The binder covered a patch made mostly of beta strands, with a short stretch of loop at one side, on a cytoplasmic protein from Planctomycetota. The target sequence may represent only one domain of that protein, and the binder was a nanobody (VHH). Every structure and outcome described here was computed, and none rests on a binding measurement.

Target sequence: MSFTFFDHTGDIAVNLSAPTAQGLFSTAALAFAEAISDTSRVEAKVTRPIRAFGDDLADVLNRFLTELLVIFDEERLLLPHVAIHELDEHGVTATAAGEKYDAERHEGRTELKAVTYHALKAEKTADGWRATVVFDV

Starting nanobody: EVQLVESGGGLVQAGGSLRLSCVASGITIANGILAWYRQPPGNERDWVATITKTAIIYADSVKGRFTVSRDNAKNTLYLQMNSLEPEDTATYYCWDESYGIWGQGTLVTVSS

Residues are numbered sequentially along each chain, not by an antibody scheme. In the starting model, the binder's CDR2 lay over target Ala83, Ile84, His85, Glu86 and Thr95, and CDR1 also reached His85. Framework Trp47 rested on target residues 44 to 47 and Ala97, while framework Asp60 hydrogen-bonded to the backbone of target Ala44. In CDR3, Glu97 formed a salt bridge with target Arg51. Each variant was made from the best design so far, called the current lead, and compared with it. All swaps were in the binder.

Ile33 to Leu, in CDR1, was expected to hurt badly. Ile33 had packed against target His85, and with leucine the nanobody could not be placed reliably. The side chains have the same size and similar hydrophobicity, so the fit may have depended on isoleucine's branch close to the backbone. The starting design remained the lead.

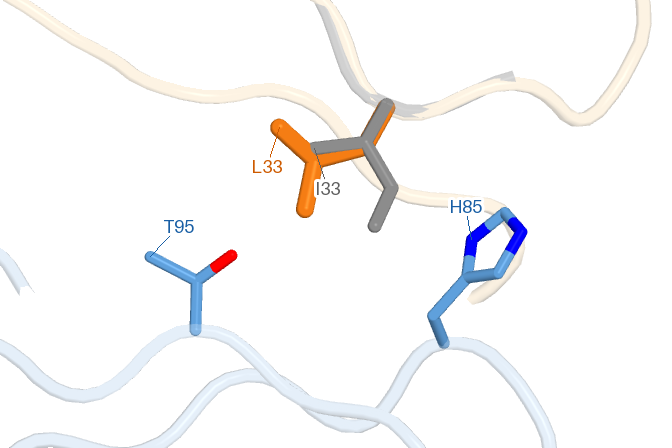
Ile33 to Leu near target His85 and Thr95, with the old side chain in gray, the new one in orange and target residues in blue. Here and below, any dashes link polar atoms that lie close in one sampled model; only those that persist from model to model count as bonds in the text.

Ile29 to Phe, also in CDR1, was expected to make little difference. Neither side chain made a lasting contact with the target, so the larger ring apparently had nothing to gain or disturb there. The swap was not kept.

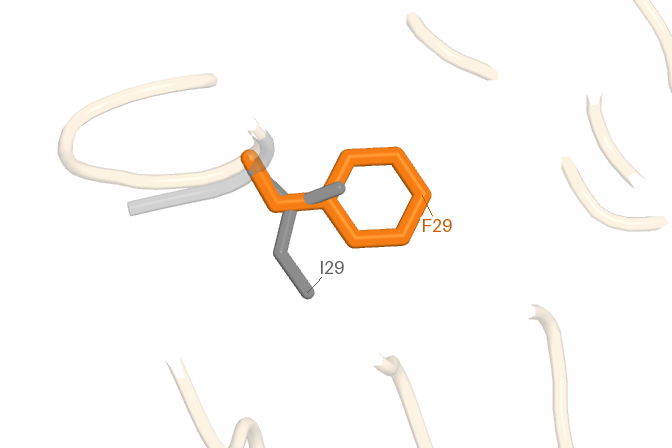
Ile29 to Phe, with no target residue near enough to be drawn.

In CDR2, Thr52 to Tyr was expected to hurt severely. The threonine had nestled against target Ala83 and His85 and hydrogen-bonded to the backbone of Ile84. With tyrosine, no dependable binding arrangement emerged. Its ring was probably too big for a spot so near the strand, and its hydroxyl too far out to replace threonine's.

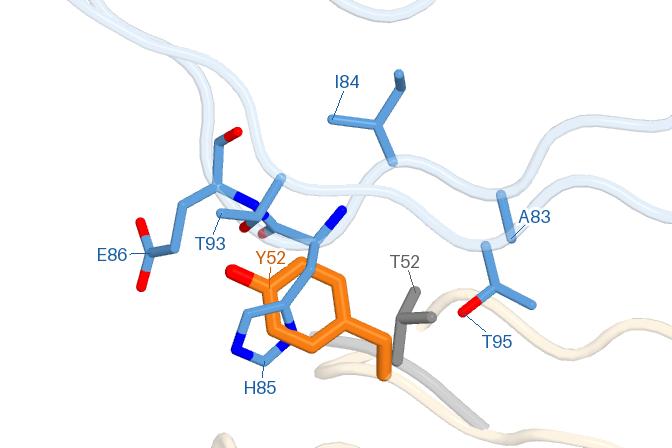
Thr52 to Tyr among target Ala83, Ile84, His85, Glu86, Thr93 and Thr95.

Thr52 to Arg was also expected to hurt, though less. The nanobody took up a different position, with the arginine lying against target His81 and the threonine's contacts with Ala83, Ile84 and His85 gone. A long, charged side chain seemed a poor substitute for a short hydroxyl-bearing one.

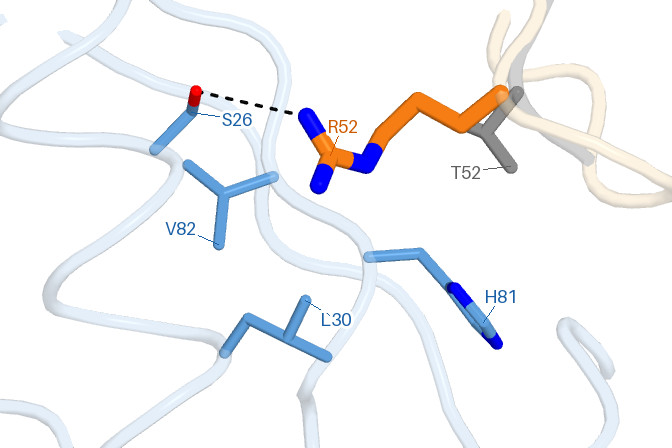
Thr52 to Arg with target Ser26, Leu30, His81 and Val82.

A variant combining Ile33 to Phe in CDR1 with Ile57 to Leu and Ala59 to Gln in CDR2 was expected to hurt greatly. In the lead, Ile33 met target His85, Ile57 covered Ala83 and Thr95, and Ala59 only grazed Ala44. The variant had no trustworthy placement on the target. Reshaping both isoleucines could have spoiled close packing, but the blame could not be assigned to one swap.

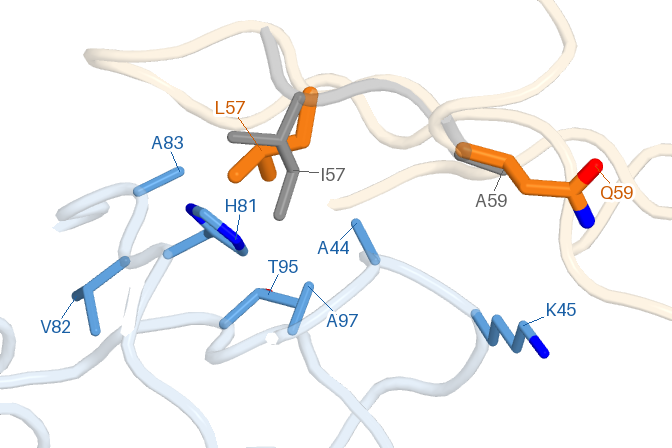
Ile57 to Leu and Ala59 to Gln near target Ala44, Lys45, His81, Ala83, Thr95 and Ala97.

Ile33 to Trp, Thr52 to Gly and Ala55 to Leu, made together across CDR1 and CDR2, were expected to hurt heavily. These positions had gripped the target strand from Ala83 to His85, and the model could no longer settle on a complex. Glycine removed the hydroxyl that had bonded to the Ile84 backbone, while tryptophan and leucine added bulk where His85 and Ala83 had sat. Any of these could have contributed.

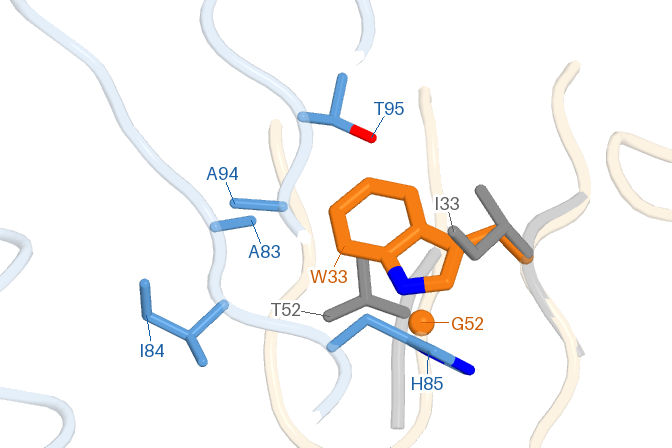
Ile33 to Trp and Thr52 to Gly near target Ala83, Ile84, His85 and Thr95.

On its own, Thr52 to Val was expected to hurt. The binder shifted, and the valine merely brushed target His81 and Val82. Valine has nearly the shape of threonine, with a methyl in place of the hydroxyl, so it could not hydrogen-bond to Ile84. This suggested that position 52 needed polar chemistry as well as small size.

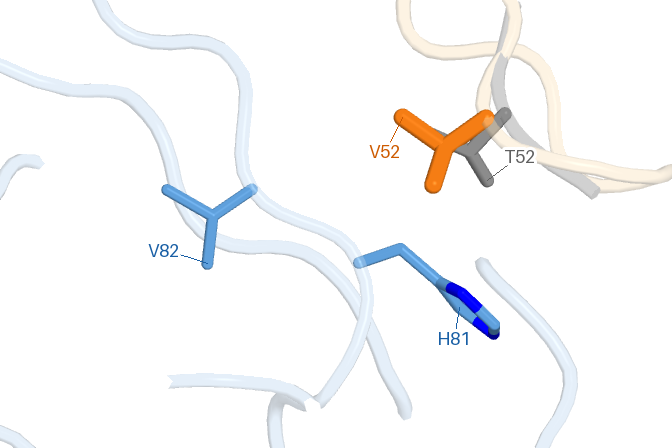
Thr52 to Val beside target His81 and Val82.

Three adjacent CDR2 swaps, Thr52 to Ile, Lys53 to Leu and Thr54 to Leu, were together expected to hurt a great deal. Both threonines had hydrogen-bonded to the backbone of target Ile84. Lys53 had bonded through its backbone to His85 and formed a salt bridge with Glu86. In the altered pose, Ile52 leaned on target His81 and Val82, and neither leucine held a contact. Hydrocarbon side chains probably left the strand's polar groups without partners.

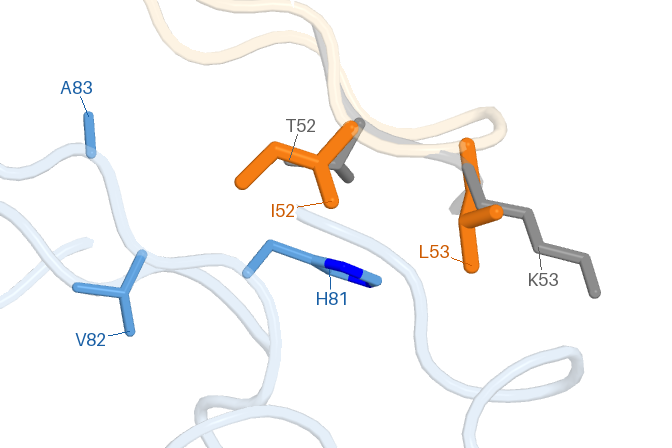
Thr52 to Ile and Lys53 to Leu with target His81, Val82 and Ala83.

Gly32 to Ala, in CDR1, was expected to hurt sharply. The glycine had only skimmed target His85, whereas the alanine made no stable contact and the nanobody docked differently. So faint a contact did not explain the loss. Glycine may have allowed a loop shape that alanine disfavored. The starting design was still the current lead.

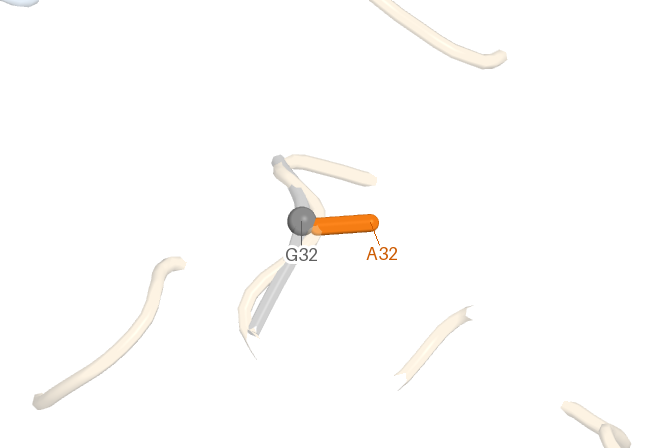
Gly32 to Ala, shown without target residues because none lies close enough.

Thr52 to Ser and Tyr58 to Ile in CDR2, combined with Ser98 to Asp in CDR3, were expected to help. Ser52 gave up threonine's contacts with target Ala83 and Ile84, but stayed against His85 and now hydrogen-bonded to it. Position 58 just brushed target Ala44, as before. Asp98 formed a salt bridge with target Arg51, where serine had made no lasting contact.

Nearby, binder Thr54 gained a hydrogen bond to the His85 backbone, and Ile57 reached target His81. Binder Asn31 and Lys53 lost their backbone bonds to His85, and Thr50 left target Thr95. The small hydroxyl at 52 and the added negative charge by Arg51 were both plausible sources of the gain, though no swap was tested alone. This variant became the current lead, with all three swaps carried forward.

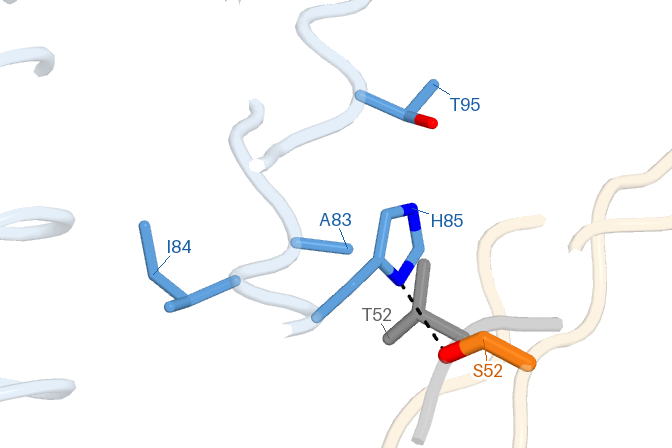
Thr52 to Ser beside target Ala83, Ile84, His85 and Thr95.

Lys53 to Pro, Ala55 to Pro and Ile57 to Val, all in CDR2, were expected to hurt badly. In the new lead, Lys53 had no persistent contact, Ala55 lightly touched target residues 83 to 85, and Ile57 packed against His81 and Ala83. The variant gave no reliable pose. Prolines restrict the backbone and may have distorted the loop, and valine offered less packing surface, but these effects could not be separated.

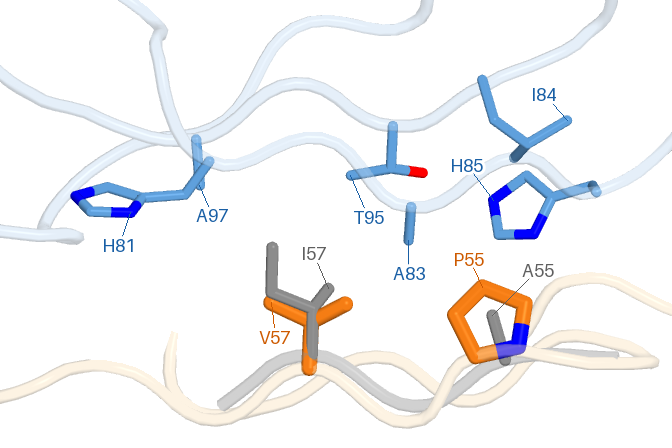
Ile57 to Val and Ala55 to Pro near target His81, Ala83, Ile84, His85, Thr95 and Ala97.

In CDR3, Glu97 to Gln was expected to hurt severely. The salt bridge with target Arg51 disappeared and the binder relocated, with Gln97 touching Gln22 and hydrogen-bonding to Thr20 and Ser26 of the target. Glutamine keeps glutamate's shape without its charge, so that charge probably helped anchor the pose, even with Asp98 next door.

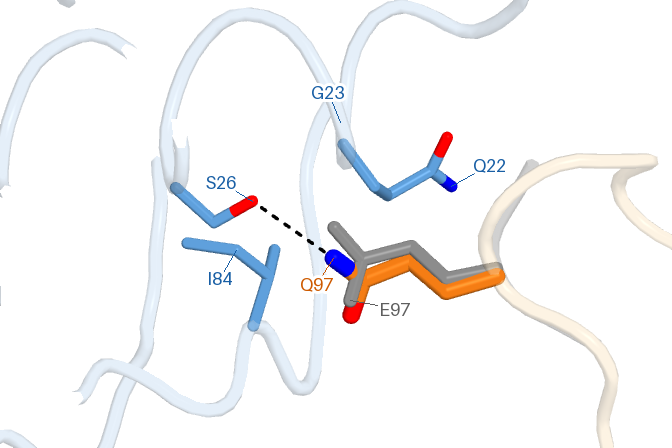
Glu97 to Gln with target Gln22, Gly23, Ser26 and Ile84.

Ile57 to Ser and Ala59 to Leu in CDR2, along with Asp98 to Tyr in CDR3, were expected to hurt by a wide margin. The nanobody again changed position. Ser57 hydrogen-bonded to the backbone of target Ala44 instead of covering His81 and Ala83, and Leu59 lost alanine's slight touch on Ala44. Tyr98 lay against target Met1 and Pro19, and its position no longer paired with Arg51. Losing hydrophobic packing and a charge pair together likely outweighed the new contacts.

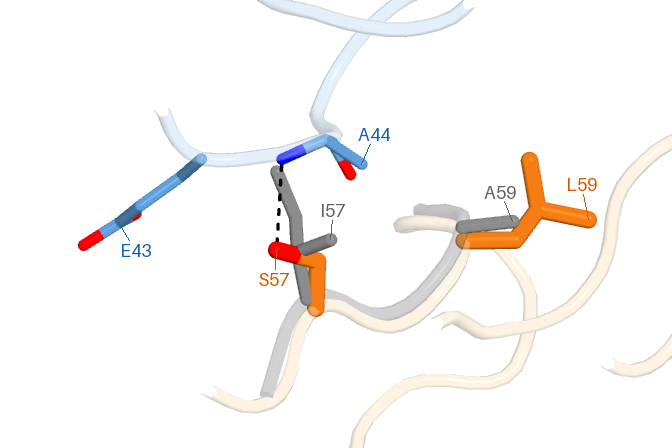
Ile57 to Ser and Ala59 to Leu near target Glu43 and Ala44.

Ala55 to Tyr, in CDR2, was expected to hurt. The alanine had sat lightly over target Ala83, Ile84 and His85. In a changed pose, the tyrosine packed against His81 and hydrogen-bonded to the Val82 backbone. The ring may have been too large to let CDR2 lie along the strand as before. The lead was unchanged.

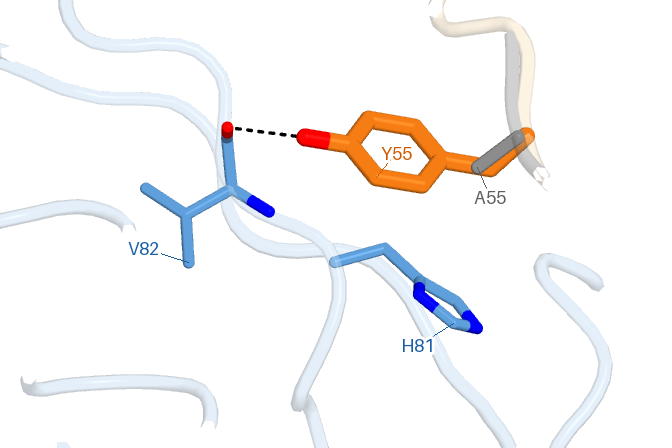
Ala55 to Tyr beside target His81 and Val82.

Thr54 to Asn, also in CDR2, was expected to help. The threonine had hydrogen-bonded to the backbone of target Ile84 and His85. Asparagine kept only the His85 bond, while binder Ile57 regained its packing against target Thr95. The amide may have met the strand at a distance that let the loop sit better, though the contacts did not fully explain the gain. The swap was kept.

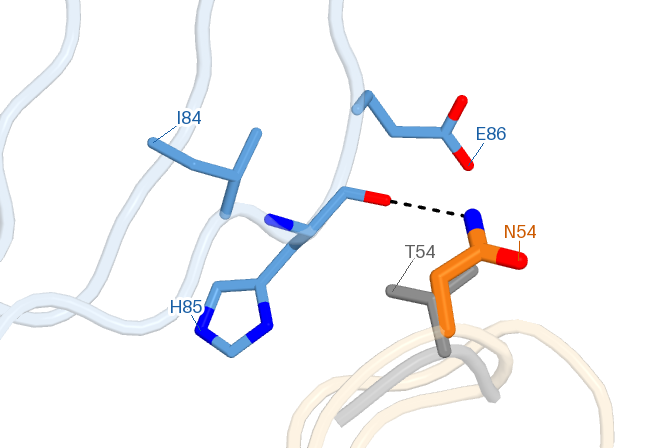
Thr54 to Asn beside target Ile84, His85 and Glu86.

That variant was the best design overall. It carried Ser52, Asn54, Ile58 and Asp98, had a confidently modelled interface, and was predicted to be a large improvement on the start.

Final nanobody: EVQLVESGGGLVQAGGSLRLSCVASGITIANGILAWYRQPPGNERDWVATISKNAIIIADSVKGRFTVSRDNAKNTLYLQMNSLEPEDTATYYCWDEDYGIWGQGTLVTVSS

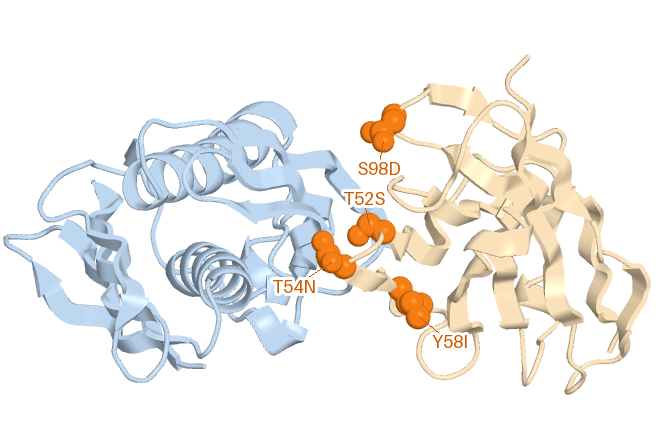
The final complex, with the target in pale blue, the binder in pale orange and side chains that differ from the start as orange spheres.

For this target, the predictions favored short polar side chains along the strand that carries His85: a small hydroxyl at binder position 52 and asparagine at 54. Around these, they favored compact hydrophobic packing, with binder Ile33 on target His85, Ala55 on Ala83, and Ile57 across His81, Ala83 and Thr95, though position 57 was never changed alone. Opposite target Arg51 they favored negative charge, most clearly at binder Glu97 and probably also at Asp98. Framework Trp47 and Asp60 held the region around target Ala44 in both the starting and final models, but were never varied.

The predictions disfavored bulky or purely hydrophobic side chains at binder position 52, a large ring at 55, replacing Gly32 or Ile33, and neutralizing Glu97. Hydrophobic or proline swaps grouped in CDR2 also fared poorly. New contacts made in a shifted pose never compensated for the ones given up.